A tyrosine on the target's strand face lies where both helix 3 and helix 4 of an 81-residue minibinder meet the surface. The target is a leucine-rich repeat domain-containing protein from Candidatus Marithrix sp. Canyon 246, possibly represented here by a single domain.

Target sequence: MKAIGIKREPKDNELLKIINLRALNCHANNISSLEPLSSLKNLQQLALQNNQIRRLDPLVSLTHLRKLFCGNNKIVSLAPLKQLKKLQYLSCWKNNITTNYKFIKFTKIRLL

Starting binder: MTIEEFLQEEVGLTEEKVAKLSEEEKEAIAEAYFKAVQDFESSQISKMQEKGNTDEVFAELDKDQEAFFERLDKAAEKLNQ

Predicted starting complex, target first:
């Protein structure tokens, strides 16, 4: 997977480590699609700042996410995050957000 | 989001306080706050990368977050005086 820092085809034990990741930093990787991350079900913290992301839909399955850093992207809707009941911190500064975000409780939201 | 909305909702200044600030003062407070939060977030991400993915590290990061925002809230309370 190009966005997860593996530059060659992984071996079996590396695949187990990747699918069991609890934290992933993909800051500034020119990412536009999050589909490759949708299978990382154990992620609790995810850093996606400074990419070209527009849609957060692939994150709906990441039900263990506690902290999401997604500032400086092209995100227009936070609706996909509504299903993430464990989310405690959301940083989404410098995006194009037009959705109501008050559905996220106990989360500090950074829009500026 | 207007700068006045940011100062009230994010920084925690009262409407009365915001109304008394010059435009230059509003911009300075907003810029300082935003930079402090960005520095804090960079620190959180760096610690996550350096120390790994244990429950102990997650708890440490949560404590740092609570302390950081408590300090910012106290700074806002001072400004509201």
């Amino acid at each position: 997977m190009k966005a997860i820092g593996i530059k060659r085809e992984p071996k079996d034990n590396e695949l187990l480590k990747i699918i069991n990741l609890r934290a992933l930093n993909c800051h500034a990787n020119n990412i536009s699609s999050l589909e490759p991350l949708s299978s990382l079900k154990n992620l609790q913290q995810l850093a996606l700042q400074n990419n070209q992301i527009r849609r957060l839909d692939p994150l709906v399955s990441l039900t263990h996410l506690r902290k999401l850093f997604c500032g400086n992207n092209k995100i227009v809707s936070l609706a996909p995050l509504k299903q993430l009941k464990k989310l405690q911190y959301l940083s989404c500064w410098k995006n194009n957000i037009t959705t109501n975000y008050k559905f996220i409780k106990f989360t500090k939201i950074r829009l500026l | 989001m207007t700068i006045e909305e940011f100062l009230q909702e994010e920084v925690g200044l009262t409407e009365e306080k915001v109304a008394k600030l010059s435009e230059e003062e509003k911009e300075a407070i907003a810029e300082a706050y935003f930079k402090a939060v960005q520095d804090f977030e960079s620190s959180q991400i760096s610690k996550m990368q350096e120390k790994g993915n244990t429950d102990e590290v997650f708890a440490e990061l949560d404590k740092d977050q609570e302390a950081f925002f408590e300090r910012l809230d106290k700074a806002a309370e001072k400004l509201n005086q």

That tyrosine is target Tyr89, and the starting binder is the current lead until a variant displaces it. All structures and binding effects here are computed estimates that only experiments could confirm.

## Variant 1: N53M

Binder loop residue Asn53 rests against target Arg22 and hydrogen-bonds to it and to the Ala23 backbone. Would ordering N53M be a cause for regret?

Probably, since predicted binding gets worse. Met53 touches target Leu21 and Ala23 but loses the hydrogen bonds, which nonpolar contact apparently cannot replace.

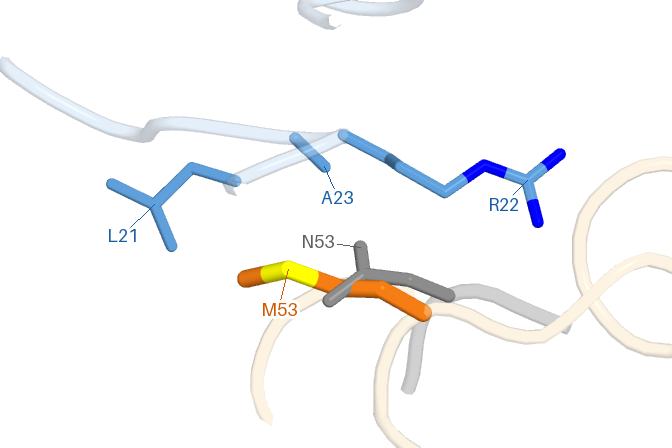
N53M, with the old side chain in gray, the new one in orange, and target Leu21, Arg22 and Ala23 in blue. Throughout, dashed lines are the polar contacts of just the one model drawn; a bond that most other predictions lack is treated as absent in the text.

## Variant 2: E10R and F40L

Binder Glu10 in helix 1 forms a salt bridge with target Arg110, and Phe40 in helix 3 lies against target Tyr89. Should E10R with F40L bind worse than the current lead?

Yes, it is predicted to. No reliable bound arrangement emerges. Repulsion between the arginines is plausible, but neither mutation is tested alone.

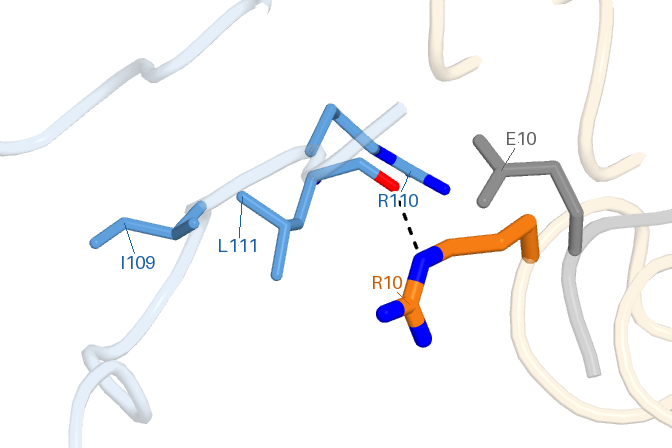
E10R beside target Ile109, Arg110 and Leu111.

## Variant 3: F58S and F69Q

In binder helix 4, Phe58 contacts target Arg22, Gln44 and Gln45, while Phe69 contacts target Tyr89, Lys108 and Arg110. Do F58S and F69Q strengthen or weaken the complex?

They weaken the modelled complex. Ser58 only grazes the target, while Gln69 touches target Lys108 and hydrogen-bonds to Arg110. Lost aromatic packing may be the cost, though the two effects cannot be separated.

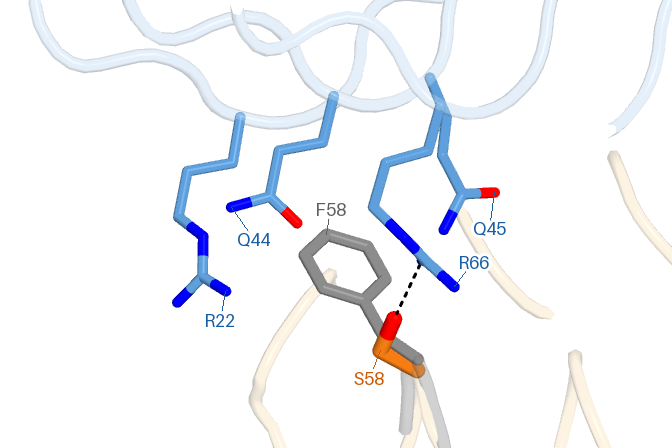
F58S with target Arg22, Gln44, Gln45 and Arg66.

## Variant 4: M48F

Binder Met48 in helix 3 sits against target Ala23 and Gln45. Does the M48F variant bind more tightly than the current lead?

No, predicted binding is essentially unchanged, so Met48 stays. The ring additionally reaches target Leu24 and Asn25 without evident benefit, suggesting that either hydrophobic side chain serves.

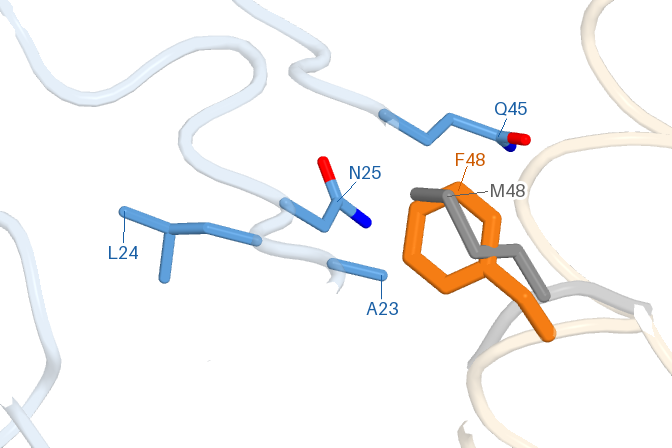
M48F with target Ala23, Leu24, Asn25 and Gln45.

## Variant 5: F69H

Binder Phe69 lies against target Tyr89, Lys108 and Arg110. Does F69H weaken or strengthen binding?

It weakens predicted binding, and the binder's placement becomes uncertain. The smaller, more polar ring may sacrifice packing without supplying a well-placed hydrogen bond.

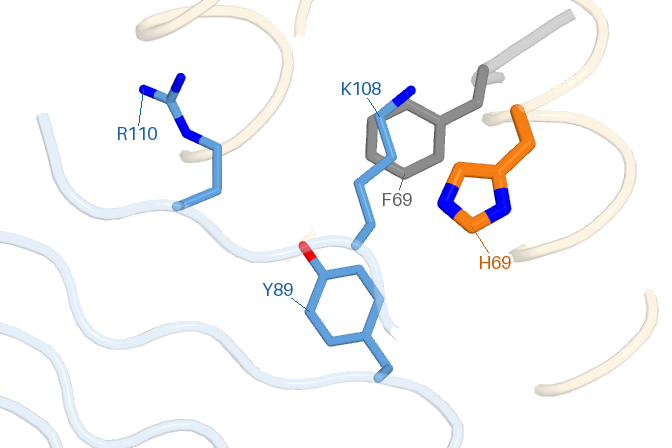
F69H with target Tyr89, Lys108 and Arg110.

## Variant 6: N53Q

Binder Asn53 hydrogen-bonds to target Arg22 through its own main chain, and also to the Ala23 backbone. How would N53Q change engagement with the target?

It strengthens predicted engagement, and this variant becomes the current lead. Gln53 keeps those bonds, adds one to the target Arg22 backbone and touches Ala23. An extra methylene probably lets the amide reach the backbone better, an interaction that methionine's side chain does not offer.

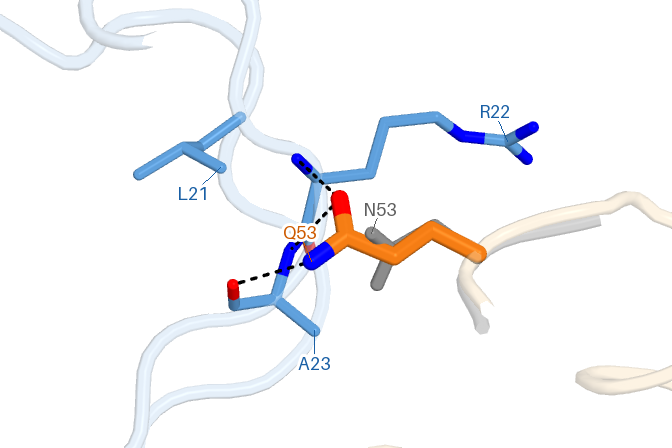
N53Q with target Leu21, Arg22 and Ala23.

## Variant 7: F6L

Binder Phe6 in helix 1 rests on target Leu112. Is F6L an order one would regret?

Not really, as computed binding is about the same, and the mutation is not kept. Leu6 merely brushes target Leu111, which suggests that the ring contributes little.

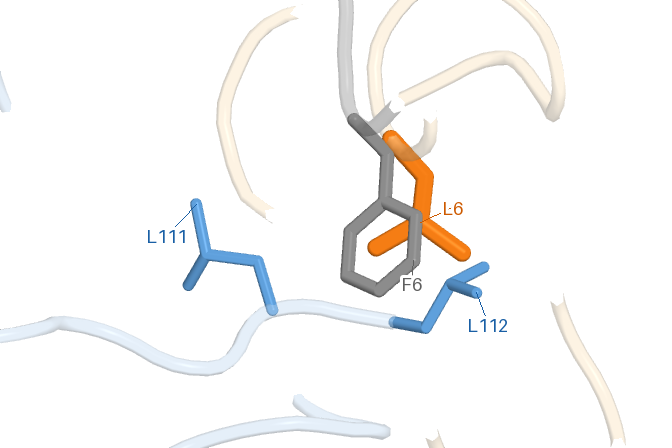
F6L near target Leu111 and Leu112.

## Variant 8: Q38F

Binder Gln38 in helix 3 contacts target Trp93. Should the Q38F variant bind worse than the current lead?

Yes, it is expected to. Phe38 still touches target Trp93, and packing grows elsewhere, so the contacts do not explain the decline.

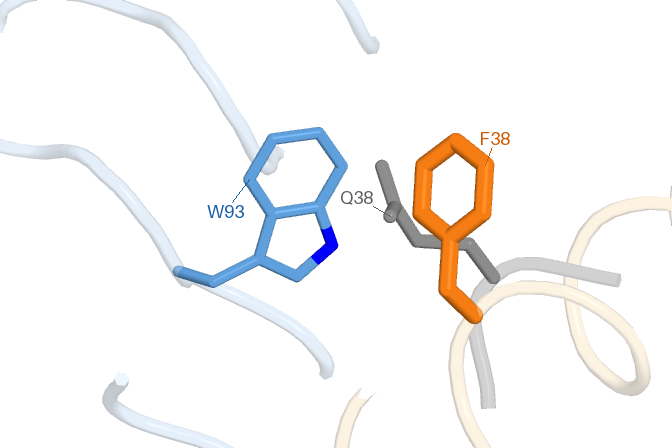
Q38F beside target Trp93.

## Variant 9: E41F and D62E

Binder Glu41 in helix 3 lies against target Phe69 and Tyr89 and hydrogen-bonds to Tyr89 and Ser91. Binder Asp62 in helix 4 forms salt bridges with target Arg66 and Lys67. Do E41F and D62E strengthen or weaken the complex?

They greatly weaken the predicted complex, leaving no dependable structure. A phenyl ring cannot make glutamate's hydrogen bonds, a likely cause, although the longer acid at position 62 may contribute.

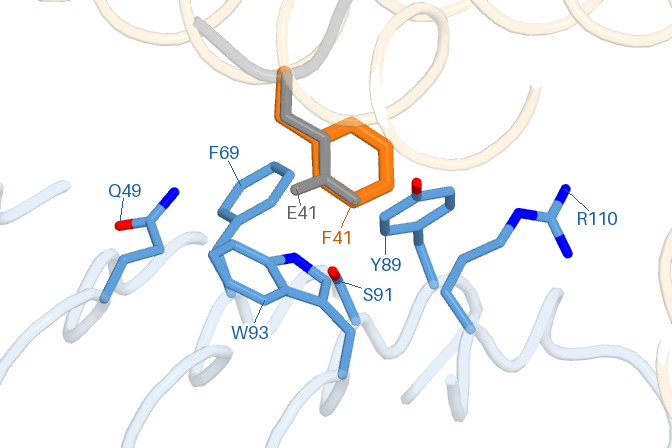
E41F laid onto the earlier design's pose, with target Phe69, Tyr89, Ser91 and Trp93.

## Variant 10: D62W

Binder Asp62 pairs with target Arg66 and Lys67. Does the D62W variant bind more tightly than the current lead?

No, predicted binding is far weaker. Trp62 leans on target Lys67 and Gln88, but the salt bridges vanish and binder Phe40 loses contact with target Tyr89. This basic patch seems to need a countercharge more than bulk.

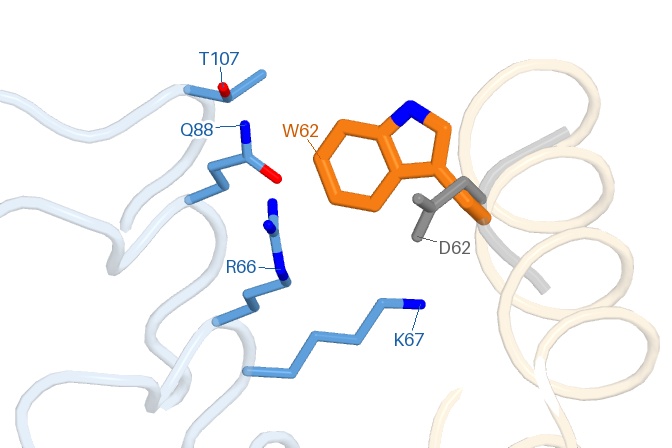
D62W with target Arg66, Lys67, Gln88 and Thr107.

## Variant 11: F34L and Q65N

Binder Phe34 in helix 3 touches target Trp93, Lys94 and Leu112. Binder Gln65 in helix 4 hydrogen-bonds to target Lys67 and contacts Tyr89. Do F34L and Q65N weaken or strengthen binding?

They weaken it in the prediction. Leu34 retains only target Trp93, Asn65 scarcely reaches its partners, and binder Phe40 and Glu41 lose their packing against target Tyr89. Either replacement may be too short.

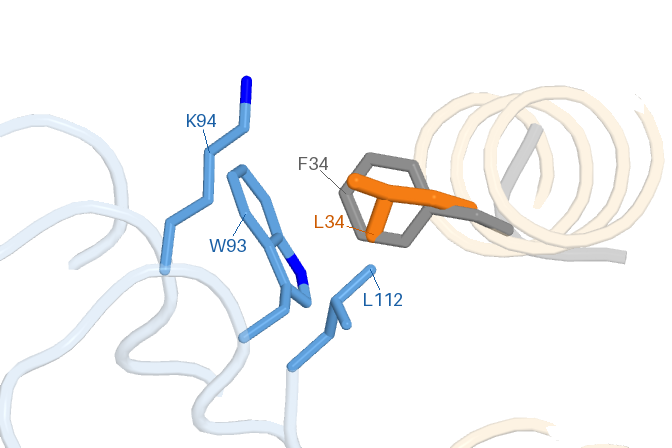
F34L with target Trp93, Lys94 and Leu112.

## Variant 12: F58E and Q65E

Binder Phe58 sits against target Arg22 and Gln44, while binder Gln65 meets target Lys67 and Tyr89. How would F58E with Q65E change engagement?

Modelled engagement weakens, even though Glu58 forms a salt bridge with target Arg22 and Glu65 with target Lys67. The new charge pairs may not repay the loss of the Phe58 ring and of binder Phe40's contact with target Tyr89.

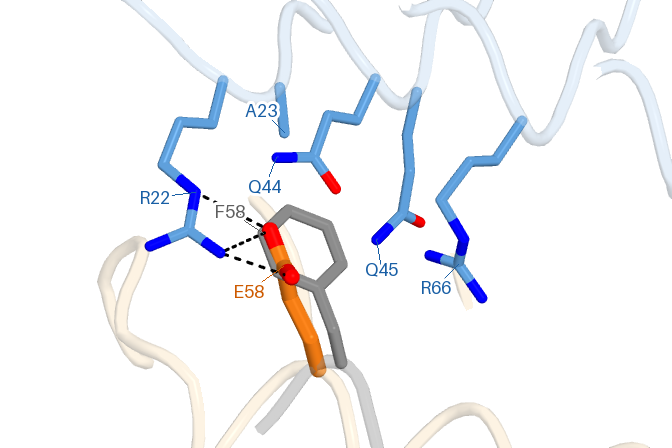
F58E with target Arg22, Gln44, Gln45 and Arg66.

## Variant 13: E41R and F58I

Binder Glu41 hydrogen-bonds to target Tyr89 and Ser91, and binder Phe58 touches target Arg22 and Gln44. Would one regret ordering E41R with F58I?

Probably, because predicted binding is far worse. The complex cannot be modelled with confidence. Reversing a charge against this basic surface is a plausible cause, but removing the ring could also matter.

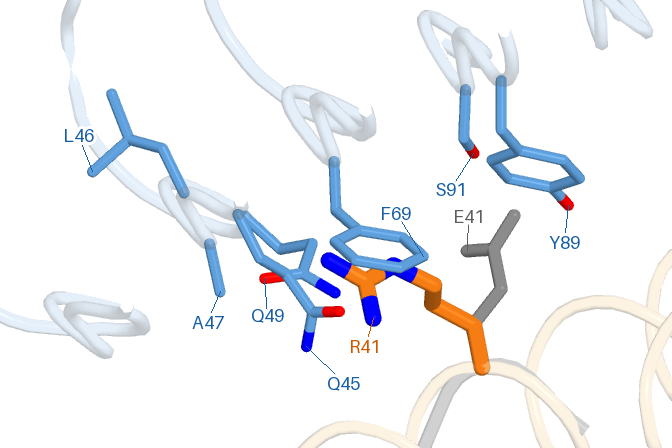
E41R laid onto the earlier design's pose, with target Gln49, Phe69, Tyr89 and Ser91.

## Variant 14: F6A and F69Q

In the current lead, Phe6 touches target Leu112, and binder Phe69 touches target Tyr89 and Arg110. Should F6A with F69Q bind worse?

No, it is predicted to bind better, and both mutations join N53Q in the current lead. Gln69 contacts target Lys108 and hydrogen-bonds to Arg110. Ala6 still touches target Leu112, which gains packing from binder Tyr33 and a hydrogen bond between its backbone and binder Glu10.

Alanine may let helix 1 settle closer. F69Q also appears in the weaker variant 3, so the accompanying changes seem to matter, and neither mutation earns sole credit.

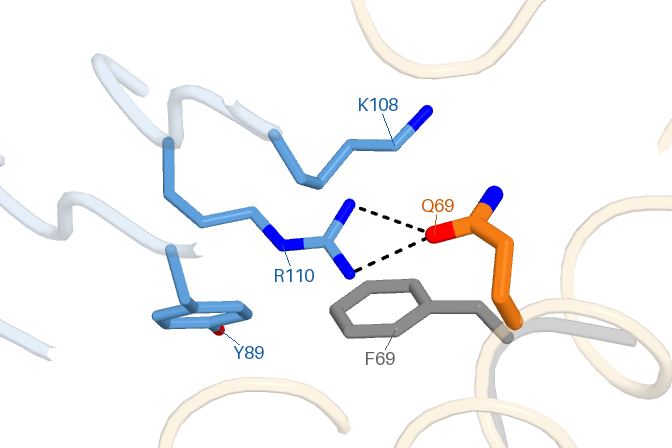
F69Q with target Tyr89, Lys108 and Arg110.

## Variant 15: F34H and Q65E

Binder Phe34 rests on target Trp93 and Leu112, and binder Gln65 hydrogen-bonds to target Lys67 beside Tyr89. Do F34H and Q65E strengthen or weaken the complex?

They strengthen the predicted complex, and both are carried forward. His34 keeps the ring contacts and adds a hydrogen bond to the target Leu112 backbone. Glu65 forms a salt bridge with target Lys67 while still touching Tyr89.

Adding polar interactions while preserving shape probably helps, though neither mutation is isolated. Q65E makes the same bridge in the weaker variant 12, so that bridge guarantees no gain.

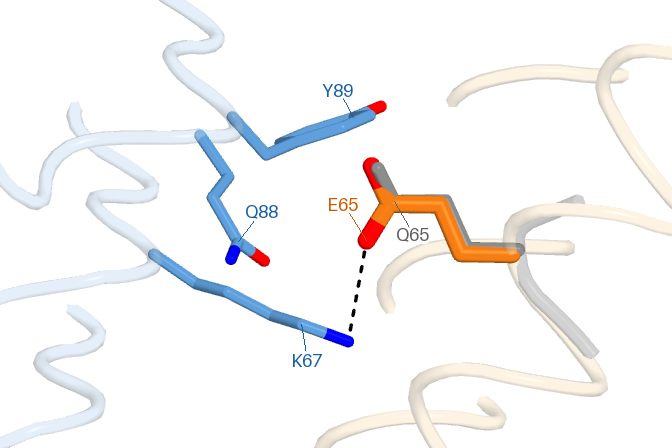
Q65E with target Lys67, Gln88 and Tyr89.

## Variant 16: Q53I

Binder Gln53 hydrogen-bonds to the backbone of target Arg22 and Ala23. Does the Q53I variant bind more tightly than the current lead?

No, computed binding is far weaker, so Gln53 stays. Ile53 touches both residues without hydrogen bonding, and binder Gln44 loses its bond to target Lys67. As with methionine, the missing amide is the likely reason.

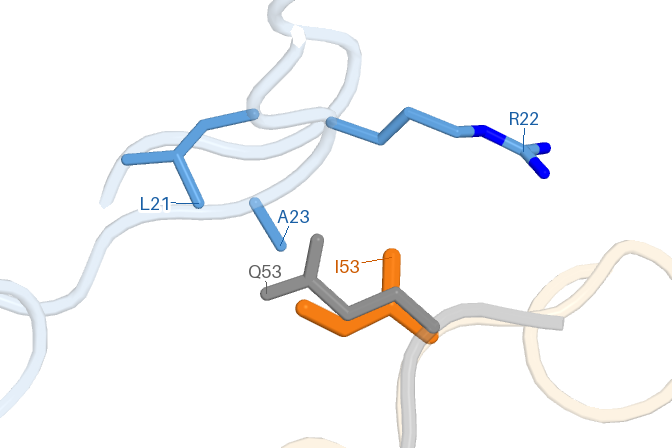
Q53I with target Leu21, Arg22 and Ala23.

## What the target favors

The best design overall is variant 15, which carries F6A, F34H, N53Q, Q65E and F69Q. It is predicted to bind far better than the starting binder, and its interface is modelled with confidence.

Final binder: MTIEEALQEEVGLTEEKVAKLSEEEKEAIAEAYHKAVQDFESSQISKMQEKGQTDEVFAELDKDEEAFQERLDKAAEKLNQ

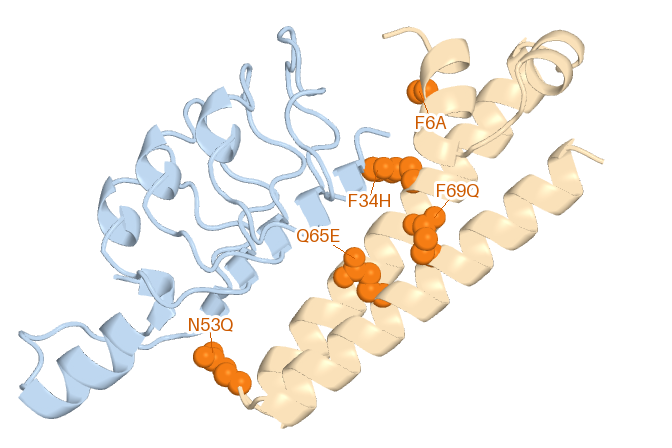
The whole final complex, with the target in pale blue, the binder in pale orange and the side chains that differ from the start as orange spheres.

The clearest predicted preferences are for an amide at binder position 53, preferably glutamine, to meet the backbone of target Arg22 and Ala23, and for binder Asp62 opposite target Arg66 and Lys67. Paired mutations also suggest keeping binder Glu41 for target Tyr89 and Ser91, Glu10 near target Arg110, and Phe58 against target Arg22 and Gln44.

The predictions favor a small Ala6 together with a hydrogen-bonding Gln69, and the polar ring of His34 together with an acidic Glu65. Binder position 48 accepts methionine or phenylalanine. They disfavor hydrophobic replacements at binder positions 53 and 62, phenylalanine at 38, histidine at 69 and, less certainly, arginine in place of interface acids or shorter side chains at 34 and 65. Overall, they reward polar groups that reach the target's backbone and basic residues more than added hydrophobic bulk.